Reading antibody mutations against NADH:ubiquinone oxidoreductase subunit AB1b

Target sequence: MCRKIPSVGVLCRQYGDLPPLTLETIKERVMYVLKLYDKINPEKLQTSSHFMKDLGLDSLDQVEIIMAMEDEFGFEIPDAEAEKLMTPEEIVQYIADKKDVYE

Starting antibody Fv: VH: EVQLQQSGAELVKPGASVKLSCKASGYTKDLRVAHWVKQRPGQGLEWIGLIYLNIGLTYYNEKFKTRATLTVDKSSSTAYMQLSSLTSEDSAVYYCARRLGGGGSRYSDVWGTGTTVTVSS VL: QIVLTQSPALMAASPGEKVTITCSVSSSDSDSPLHWYQQKSETSPKPWIYGTSNLASGVPIRFSGSGSGTSYSLTISSLEAEDAATYYCQQRYFYPRTFGGGTKLEIK

Predicted starting complex, target first:
């Protein structure tokens, strides 16, 4: 489970190999996942982009995005909280809050 | 109701490759993730990896990463696993499982009936 | 990788008895949920308990799940004959995702 990303270099998700979370690495990983979504035009993707209003996604697409974030960061998001996450920056802030990341 | 049809049993020689399929039927719009699990006879379960339908991400168990390739065909709602360089240790039942999206079932899986692969020299 | 150790590996109990199966996680934070599957002979595993304590659809209320940190359990309050199966725990927090070795539950 290793991949190259620009500001991290090589990201590995094996036990004992996880880098410390920072606001910057959370954002980079969130944006990396979203840029791989085939229905998202990466040229239109900004941290403030609304999945439905700006990117044209539907509610099932939003659920798939949340499932991918759960897998990327290794935790589960309750449905009531997950349904409120409609922009990349909302996802970044949610993960930062849950993981007690302030930097 | 969603059902997963897995491809038929395989009898292959060591060193060969096999490509297993997992086709969903029924209401398939909720199926967004496929993952694969190995079970050797009389043994427990071993996770191989997962793939998203619409996101270009695939996660592999490192044990399988060099030999396994997960793909999807969105138009047919079919997930595939190709496993290469087979040895007798690969003789097992291979399950596909699909995670549901939407509603209260996001954390639950639907499992196929499995595909038996037998590697014999 | 994270090792899940289930105990006991094999047990037998009579209808009506309370049964508890445990799953120990080799390393975890206190908020990592654990999942359980039921597998009967010659069939695929079925989701049974997710997120440590939530019953999957169709699971009888005599089943419950609990635990935190490195210690989790599945409990059957009053065993019925149909509960004979192998039960697997699963962690999804660290990659690779891993299963416990299983607990085979038989009816006396």
């Amino acid at each position: 489970m290793c991949r190259k990303i620009p500001s991290v270099g090589v990201l590995c998700r094996q036990y004992g190999d996880l880098p410390p979370l920072t606001l910057e690495t959370i954002k980079e990983r969130v944006m990396y996942v979203l840029k791989l979504y085939d229905k998202i035009n990466p040229e239109k993707l900004q941290t403030s982009s609304h999945f439905m209003k700006d990117l044209g996604l539907d509610s099932l697409d939003q659920v798939e995005i949340i499932m991918a974030m759960e897998d990327e960061f290794g935790f589960e998001i309750p449905d009531a909280e997950a349904e409120k996450l409609m922009t990349p920056e909302e996802i970044v802030q949610y993960i930062a809050d849950k993981k007690d990341v302030y930097e | 109701e969603v059902q997963l049809q897995q491809s038929g049993a395989e009898l292959v020689k060591p060193g060969a490759s096999v490509k297993l399929s997992c086709k969903a039927s029924g209401y398939t719009k909720d199926l967004r993730v496929a993952h694969w699990v190995k079970q050797r006879p009389g043994q427990g379960l071993e996770w191989i990896g997962l793939i998203y339908l619409n996101i270009g991400l695939t996660y592999y168990n490192e044990k399988f990463k060099t030999r396994a390739t997960l793909t999807v065909d969105k138009s047919s709602s079919t997930a595939y696993m190709q496993l290469s360089s087979l040895t007798s240790e690969d003789s097992a039942v291979y399950y596909c499982a699909r995670r549901l999206g939407g509603g209260g079932s996001r954390y639950s899986d639907v499992w196929g009936t499995g595909t038996t692969v037998t590697v014999s020299s | 990788q994270i090792v899940l150790t289930q105990s006991p590996a094999l047990m037998a109990a009579s209808p009506g008895e309370k049964v508890t199966i445990t799953c120990s996680v080799s390393s975890s934070d206190s908020d990592s949920p654990l999942h359980w599957y039921q597998q009967k002979s010659e069939t695929s595993p079925k989701p049974w308990i997710y997120g440590t304590s939530n019953l999957a659809s169709g699971v009888p209320i005599r089943f419950s799940g609990s635990g935190s940190g490195t210690s989790y359990s599945l409990t059957i309050s009053s065993l019925e004959a149909e509960d004979a199966a192998t039960y697997y725990c699963q962690q999804r927090y660290f990659y690779p995702r891993t299963f416990g070795g299983g607990t085979k539950l038989e009816i006396k």

The site is an acidic helical stretch, including Asp61, Glu64, Glu70 and Asp71, interspersed with hydrophobic Leu60, Val63 and Met67, and flanked by Leu36 to Lys39 and Phe73 to Asp79. Target residues carry no prefix, while H: and L: mark the binder's heavy and light chains, each numbered sequentially. All structures and binding effects here are computed and would need experiments to confirm them. Each round mutates the incumbent, the best design so far.

Problem 1. What follows from asparagine in place of H:Asp30, valine in place of H:Tyr52 and glutamine in place of H:Leu100?

Solution. Predicted binding is greatly reduced, and no reliable pose emerges. In CDR-H2, H:Tyr52 lies against Met67 and Ala68 and hydrogen-bonds to Asp71. Valine lacks both its reach and its hydroxyl, making this the likeliest cause, since the other two positions only graze the target.

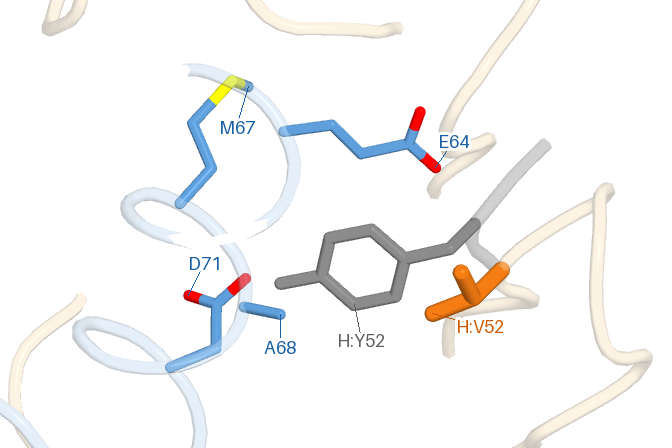
Valine (new, orange) in place of H:Tyr52 (old, gray), overlaid on the incumbent's pose near target Met67, Ala68 and Asp71 (blue). These views use one predicted model apiece and draw its polar contacts as dashes; a bond that most other predictions lack is treated as absent in the text.

Problem 2. How does the design fare with threonine in place of H:Leu57, proline in place of H:Gly101 and leucine in place of L:Tyr95?

Solution. It is a much poorer predicted binder, with an uncertain placement. H:Leu57 covers Val33 and Leu36, while L:Tyr95 meets Met1 and Arg13. Smaller side chains may lose that packing, and proline could constrain CDR-H3.

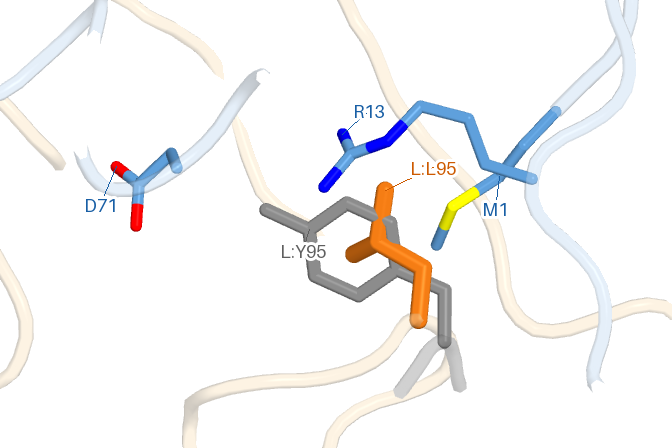
Leucine in place of L:Tyr95, overlaid on the incumbent's pose near Met1 and Arg13.

Problem 3. Consider arginine in place of H:Asn54, glycine in place of H:Leu100 and glutamate in place of L:Phe94. What happens?

Solution. Predicted affinity is far lower, and the pose is unresolved. H:Asn54 fits against Tyr37 and hydrogen-bonds to Glu64 and the Asp38 backbone, a niche arginine may overfill. Glutamate also puts charge where L:Phe94 contacts Tyr15 and Leu18.

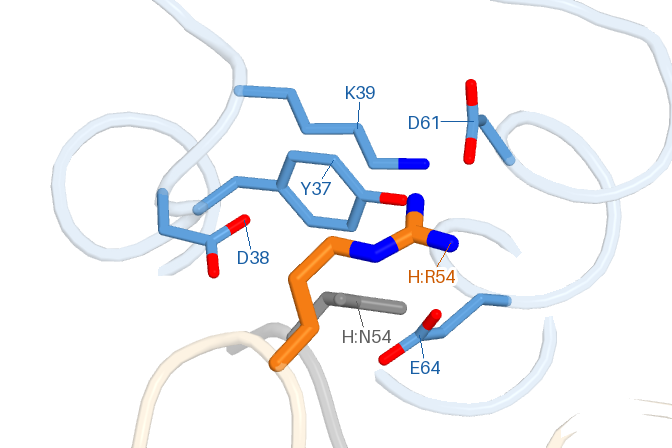
Arginine in place of H:Asn54, overlaid on the incumbent's pose near Tyr37, Asp38 and Glu64.

Problem 4. What about glutamate in place of H:Ile55, tyrosine in place of H:Gly103 and glutamine in place of H:Arg106?

Solution. The variant scores far below the incumbent and has no dependable pose. H:Ile55 rests on Leu36, Tyr37 and Glu64, probably poor company for a carboxylate. In CDR-H3, neutral glutamine cannot reproduce the salt bridges from H:Arg106 to Glu70 and Asp79.

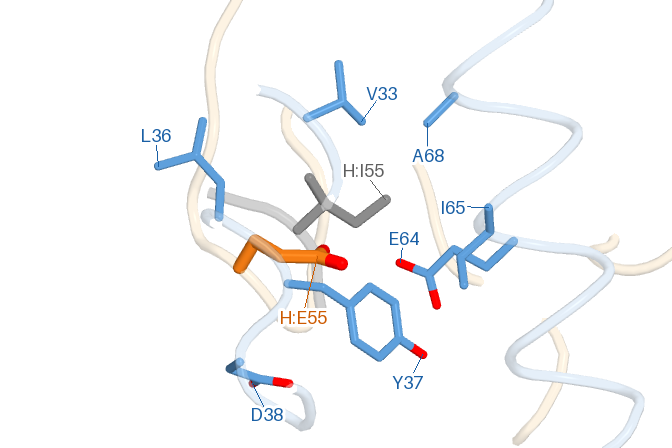
Glutamate in place of H:Ile55, overlaid on the incumbent's pose near Leu36, Tyr37 and Glu64.

Problem 5. What is the effect of glycine in place of H:Asn54 and threonine in place of H:Gly102?

Solution. The pair is predicted to impair binding. Glycine keeps a backbone hydrogen bond to Glu64 but loses the side-chain bond, the Tyr37 packing and the link to Asp38. Position H:102 skims Val63 either way, so the missing asparagine probably matters more.

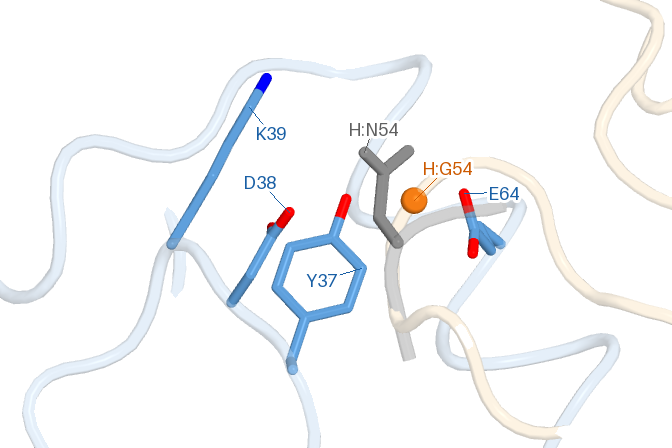
Glycine in place of H:Asn54, with Tyr37, Asp38 and Glu64.

Problem 6. How do tyrosine in place of H:Ile55 and alanine in place of L:Gly51 perform?

Solution. Predicted binding is sharply reduced, leaving no trustworthy pose. The ring may be too large for isoleucine's place by Leu36 and Tyr37. L:Gly51 in CDR-L2 hardly reaches Glu76, although alanine could disturb its loop.

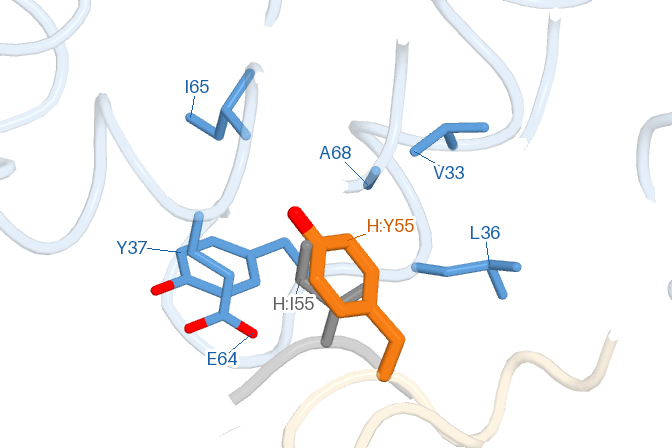
Tyrosine in place of H:Ile55, with Leu36, Tyr37 and Glu64.

Problem 7. What results from glycine in place of H:Leu57, aspartate in place of L:Pro33 and asparagine in place of L:Tyr93?

Solution. This is a far poorer predicted binder, and its position is unclear. Glycine removes the side chain covering Val33 and Leu36, and asparagine removes a ring lying on Gly74 and Phe75. L:Pro33 touches Glu76, which may repel aspartate. Any of these could contribute.

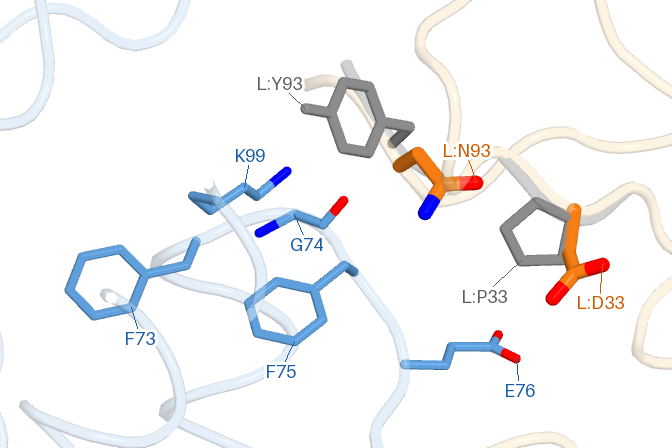
Asparagine in place of L:Tyr93 and aspartate in place of L:Pro33, overlaid on the incumbent's pose near Gly74, Phe75 and Glu76.

Problem 8. Take tyrosine in place of H:Leu57, aspartate in place of H:Gly102 and isoleucine in place of L:Ser27. How do they compare?

Solution. Predicted affinity is lower. H:Tyr57 retains Val33 and Leu36 and gains a hydrogen bond to Glu72, but H:Tyr59 loses its own bond to Glu72. The L:Ser27 bond to Tyr15 and the H:Asn54 link to Asp38 also vanish. H:Asp102 reaches Leu60, yet the losses apparently outweigh the gains.

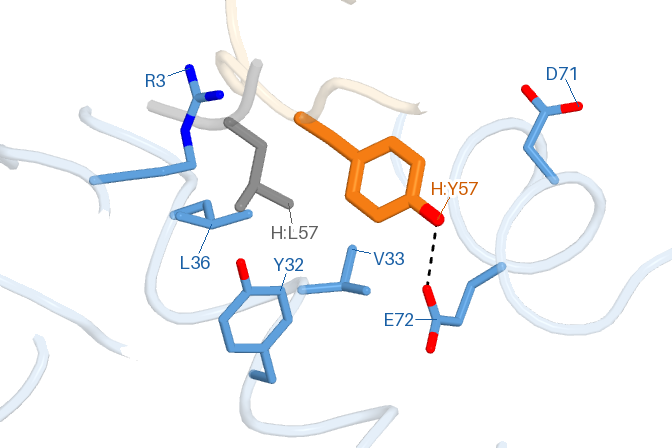
Tyrosine in place of H:Leu57, with Val33, Leu36 and Glu72.

Problem 9. What comes of valine in place of H:Leu50, arginine in place of H:Tyr52 and serine in place of L:Phe94?

Solution. The design scores below the incumbent, and its pose moves. H:Arg52 pairs with Glu72 but approaches the similarly charged Arg13 and abandons tyrosine's contacts with Met67, Ala68 and Asp71. Serine gives up Tyr15 and Leu18, while H:Arg32 loses Asp61. A new salt bridge seems insufficient compensation.

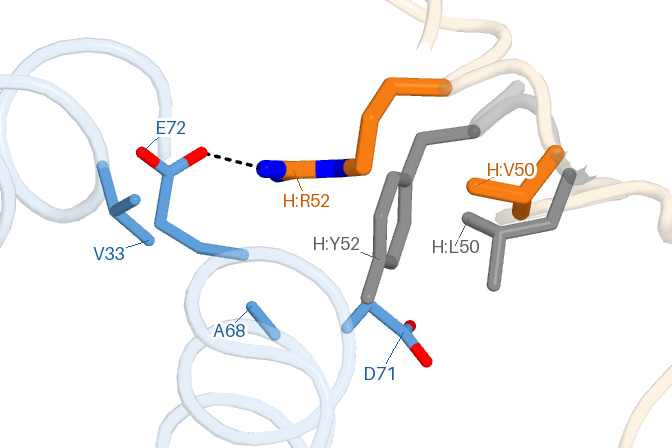
Arginine in place of H:Tyr52 and valine in place of H:Leu50 near Asp71 and Glu72, with the old binder overlaid on the new pose.

Problem 10. What do histidine in place of H:Arg32 and asparagine in place of H:Gly104 do?

Solution. Predicted binding is reduced. From CDR-H1, H:Arg32 forms salt bridges with Asp61 and Glu64. Shorter and mostly neutral, histidine hydrogen-bonds to Glu64 and touches Met67 but makes neither bridge, which plausibly explains the decline. H:Asn104 makes no lasting contact.

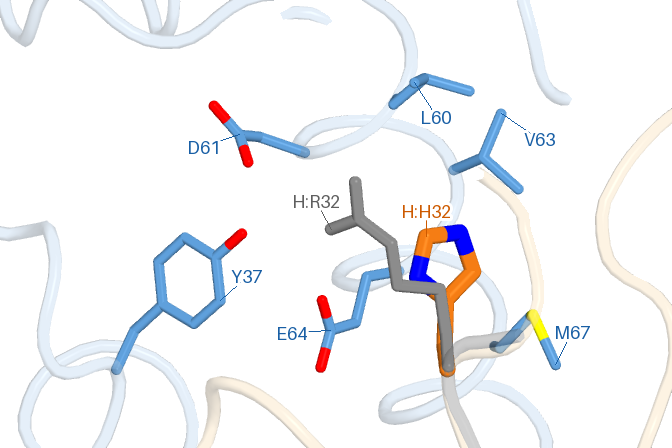
Histidine in place of H:Arg32, with Asp61, Glu64 and Met67.

Problem 11. Where do isoleucine in place of H:Val33 and asparagine in place of H:Arg106 leave the design?

Solution. It is a poorer predicted binder. Isoleucine meets Met67 as valine does, whereas asparagine loses the salt bridges to Glu70 and Asp79 and a bond to the Ile77 backbone. Together with round 4, this suggests a need for arginine's charge and reach.

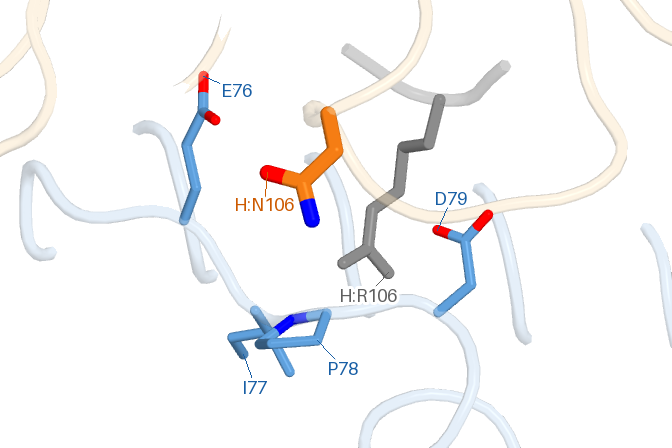
Asparagine in place of H:Arg106 near Ile77 and Asp79, with the old binder overlaid on the new pose.

Problem 12. What happens with alanine in place of H:Lys29 and tyrosine in place of L:Pro33?

Solution. Predicted binding is greatly improved, and both mutations enter the incumbent. Alanine drops a marginal contact with Leu60, while the CDR-L1 tyrosine lies against Glu76 as proline does. The ring may offer more surface, but the contacts do not explain so large a gain.

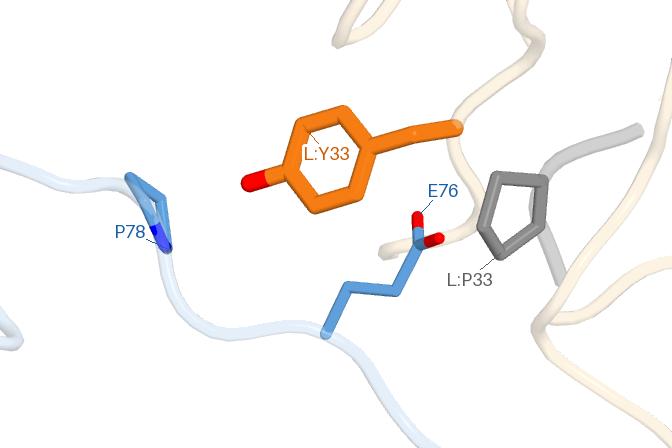
Tyrosine in place of L:Pro33, with Glu76 and Pro78.

Problem 13. What is the outcome of isoleucine in place of H:Leu57, asparagine in place of L:Ser32 and isoleucine in place of L:Pro96?

Solution. Predicted affinity is higher, and all three are kept. H:Ile57 retains Leu36 but releases Val33, L:Asn32 gains a hydrogen bond to the Gly74 backbone, and position L:96 stays off the target. The binder shifts, bringing H:Arg99 to Asp79 and H:Tyr107 onto Val63, so the benefit may lie in the new seating.

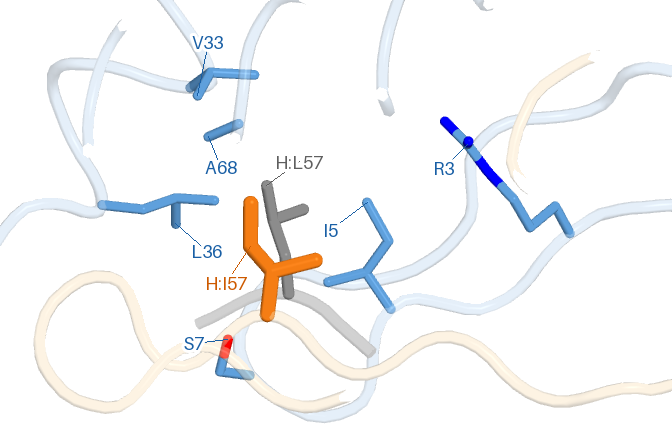
Isoleucine in place of H:Leu57, with Val33 and Leu36.

Problem 14. How does the incumbent respond to leucine in place of H:Gly56, aspartate in place of H:Gly104 and tyrosine in place of L:Phe94?

Solution. The set is predicted to improve binding and carries forward. H:Leu56 gains a backbone hydrogen bond with Leu36. H:Asp104 keeps glycine's backbone bond to Asp79 and adds packing there, despite their like charges. In CDR-L3, the ring trades Arg13, Tyr15 and Glu72 for Leu18 and Gly74, keeping Phe73. No mutation can be credited alone.

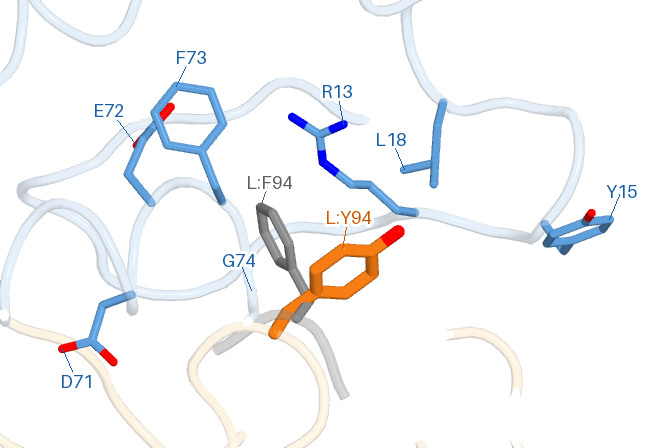
Tyrosine in place of L:Phe94, with Leu18, Phe73 and Gly74.

Problem 15. What follows from valine in place of H:Leu53, aspartate in place of H:Asn54 and glutamate in place of H:Asp104?

Solution. The variant scores far below the incumbent. H:Asp54 gains a salt bridge to Lys39 but loses asparagine's side-chain bond to Glu64 and sits near Asp38, Asp61 and Glu64, where repulsion is likely. H:Glu104 keeps the charge near Asp79 without the packing. Position H:53 remains peripheral.

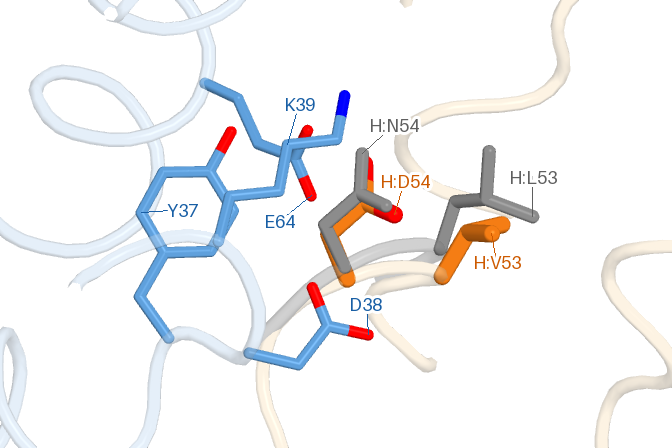
Aspartate in place of H:Asn54 and valine in place of H:Leu53, with Asp38, Lys39 and Glu64.

Problem 16. What about lysine in place of H:Arg32, isoleucine in place of H:Leu50 and threonine in place of H:Asp104?

Solution. Predicted affinity is much lower. In the incumbent, H:Arg32 engages Tyr37, Asp58, Asp61 and Glu64 through polar bonds, of which lysine keeps only the Asp61 bridge. Charge alone apparently cannot replace arginine's forked tip. H:Thr104 also loses the bond to Asp79, and the pose changes.

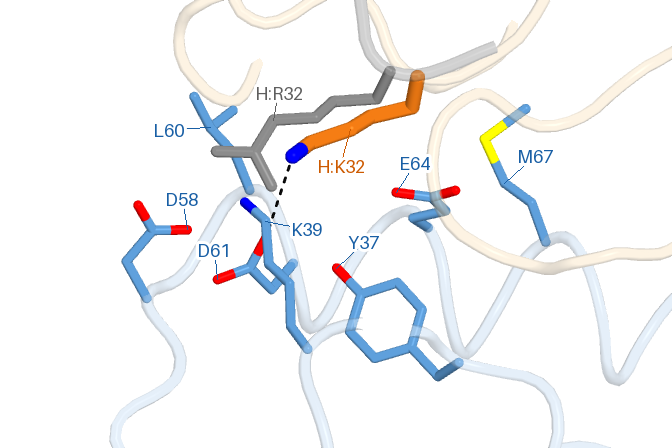
Lysine in place of H:Arg32, with Tyr37, Asp58, Asp61 and Glu64.

Problem 17. How do tyrosine in place of H:Leu50, glutamate in place of L:Asp29 and phenylalanine in place of L:Arg92 fare?

Solution. They are predicted to impair binding severely. L:Arg92 forms a salt bridge with Asp71 and bonds to the Glu70 backbone, whereas phenylalanine only rests on Glu76. H:Tyr50 and H:Arg99 gain bonds to Asp71, but the latter leaves Asp79. Position L:29 stays clear of the target, and the lost arginine is the likeliest cause.

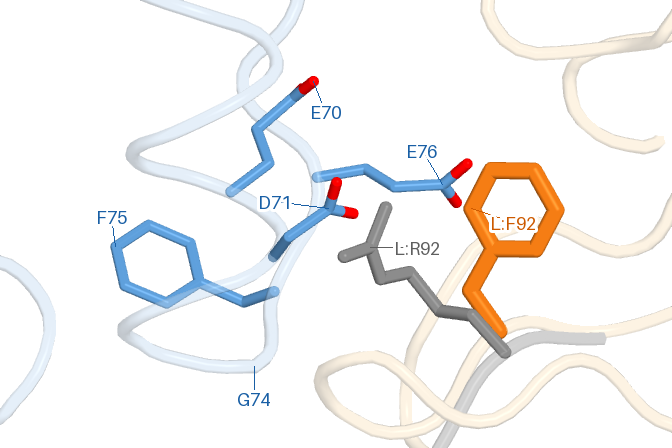
Phenylalanine in place of L:Arg92, with Glu70, Asp71 and Glu76.

The best design comes from round 14 and combines the mutations of rounds 12, 13 and 14. It is a far better predicted binder than the start, with a confidently modelled interface.

Final sequence: VH: EVQLQQSGAELVKPGASVKLSCKASGYTADLRVAHWVKQRPGQGLEWIGLIYLNILITYYNEKFKTRATLTVDKSSSTAYMQLSSLTSEDSAVYYCARRLGGGDSRYSDVWGTGTTVTVSS VL: QIVLTQSPALMAASPGEKVTITCSVSSSDSDNYLHWYQQKSETSPKPWIYGTSNLASGVPIRFSGSGSGTSYSLTISSLEAEDAATYYCQQRYYYIRTFGGGTKLEIK

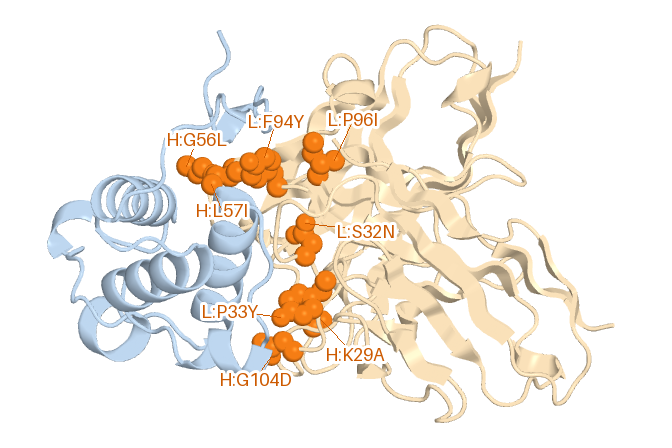
The final complex, with the target pale blue, the binder pale orange and side chains differing from the start as orange spheres.

The predictions favor arginines facing this target's carboxylates: H:Arg32 at Asp58, Asp61 and Glu64, H:Arg99 at Asp79, and L:Arg92 and L:Arg97 at Asp71. H:Arg106, which ends up beside Gln62 and Val63, also appears worth keeping. In CDR-H2, they favor tyrosine at H:52 over Met67 and Ala68, a neutral asparagine at H:54 by Glu64, and branched hydrophobic side chains at H:55 and H:57 against Leu36. Tyrosines at L:33, L:94 and H:107 cover Pro78, Phe73 and Val63 respectively.

The modelled results argue against replacing H:Arg32 even with lysine, shrinking the packing residues, adding bulk at H:54 or H:55, and placing acids at H:54, H:55 or L:33, although aspartate is accommodated at H:104. Because every round combines mutations, these preferences for individual positions remain inferences.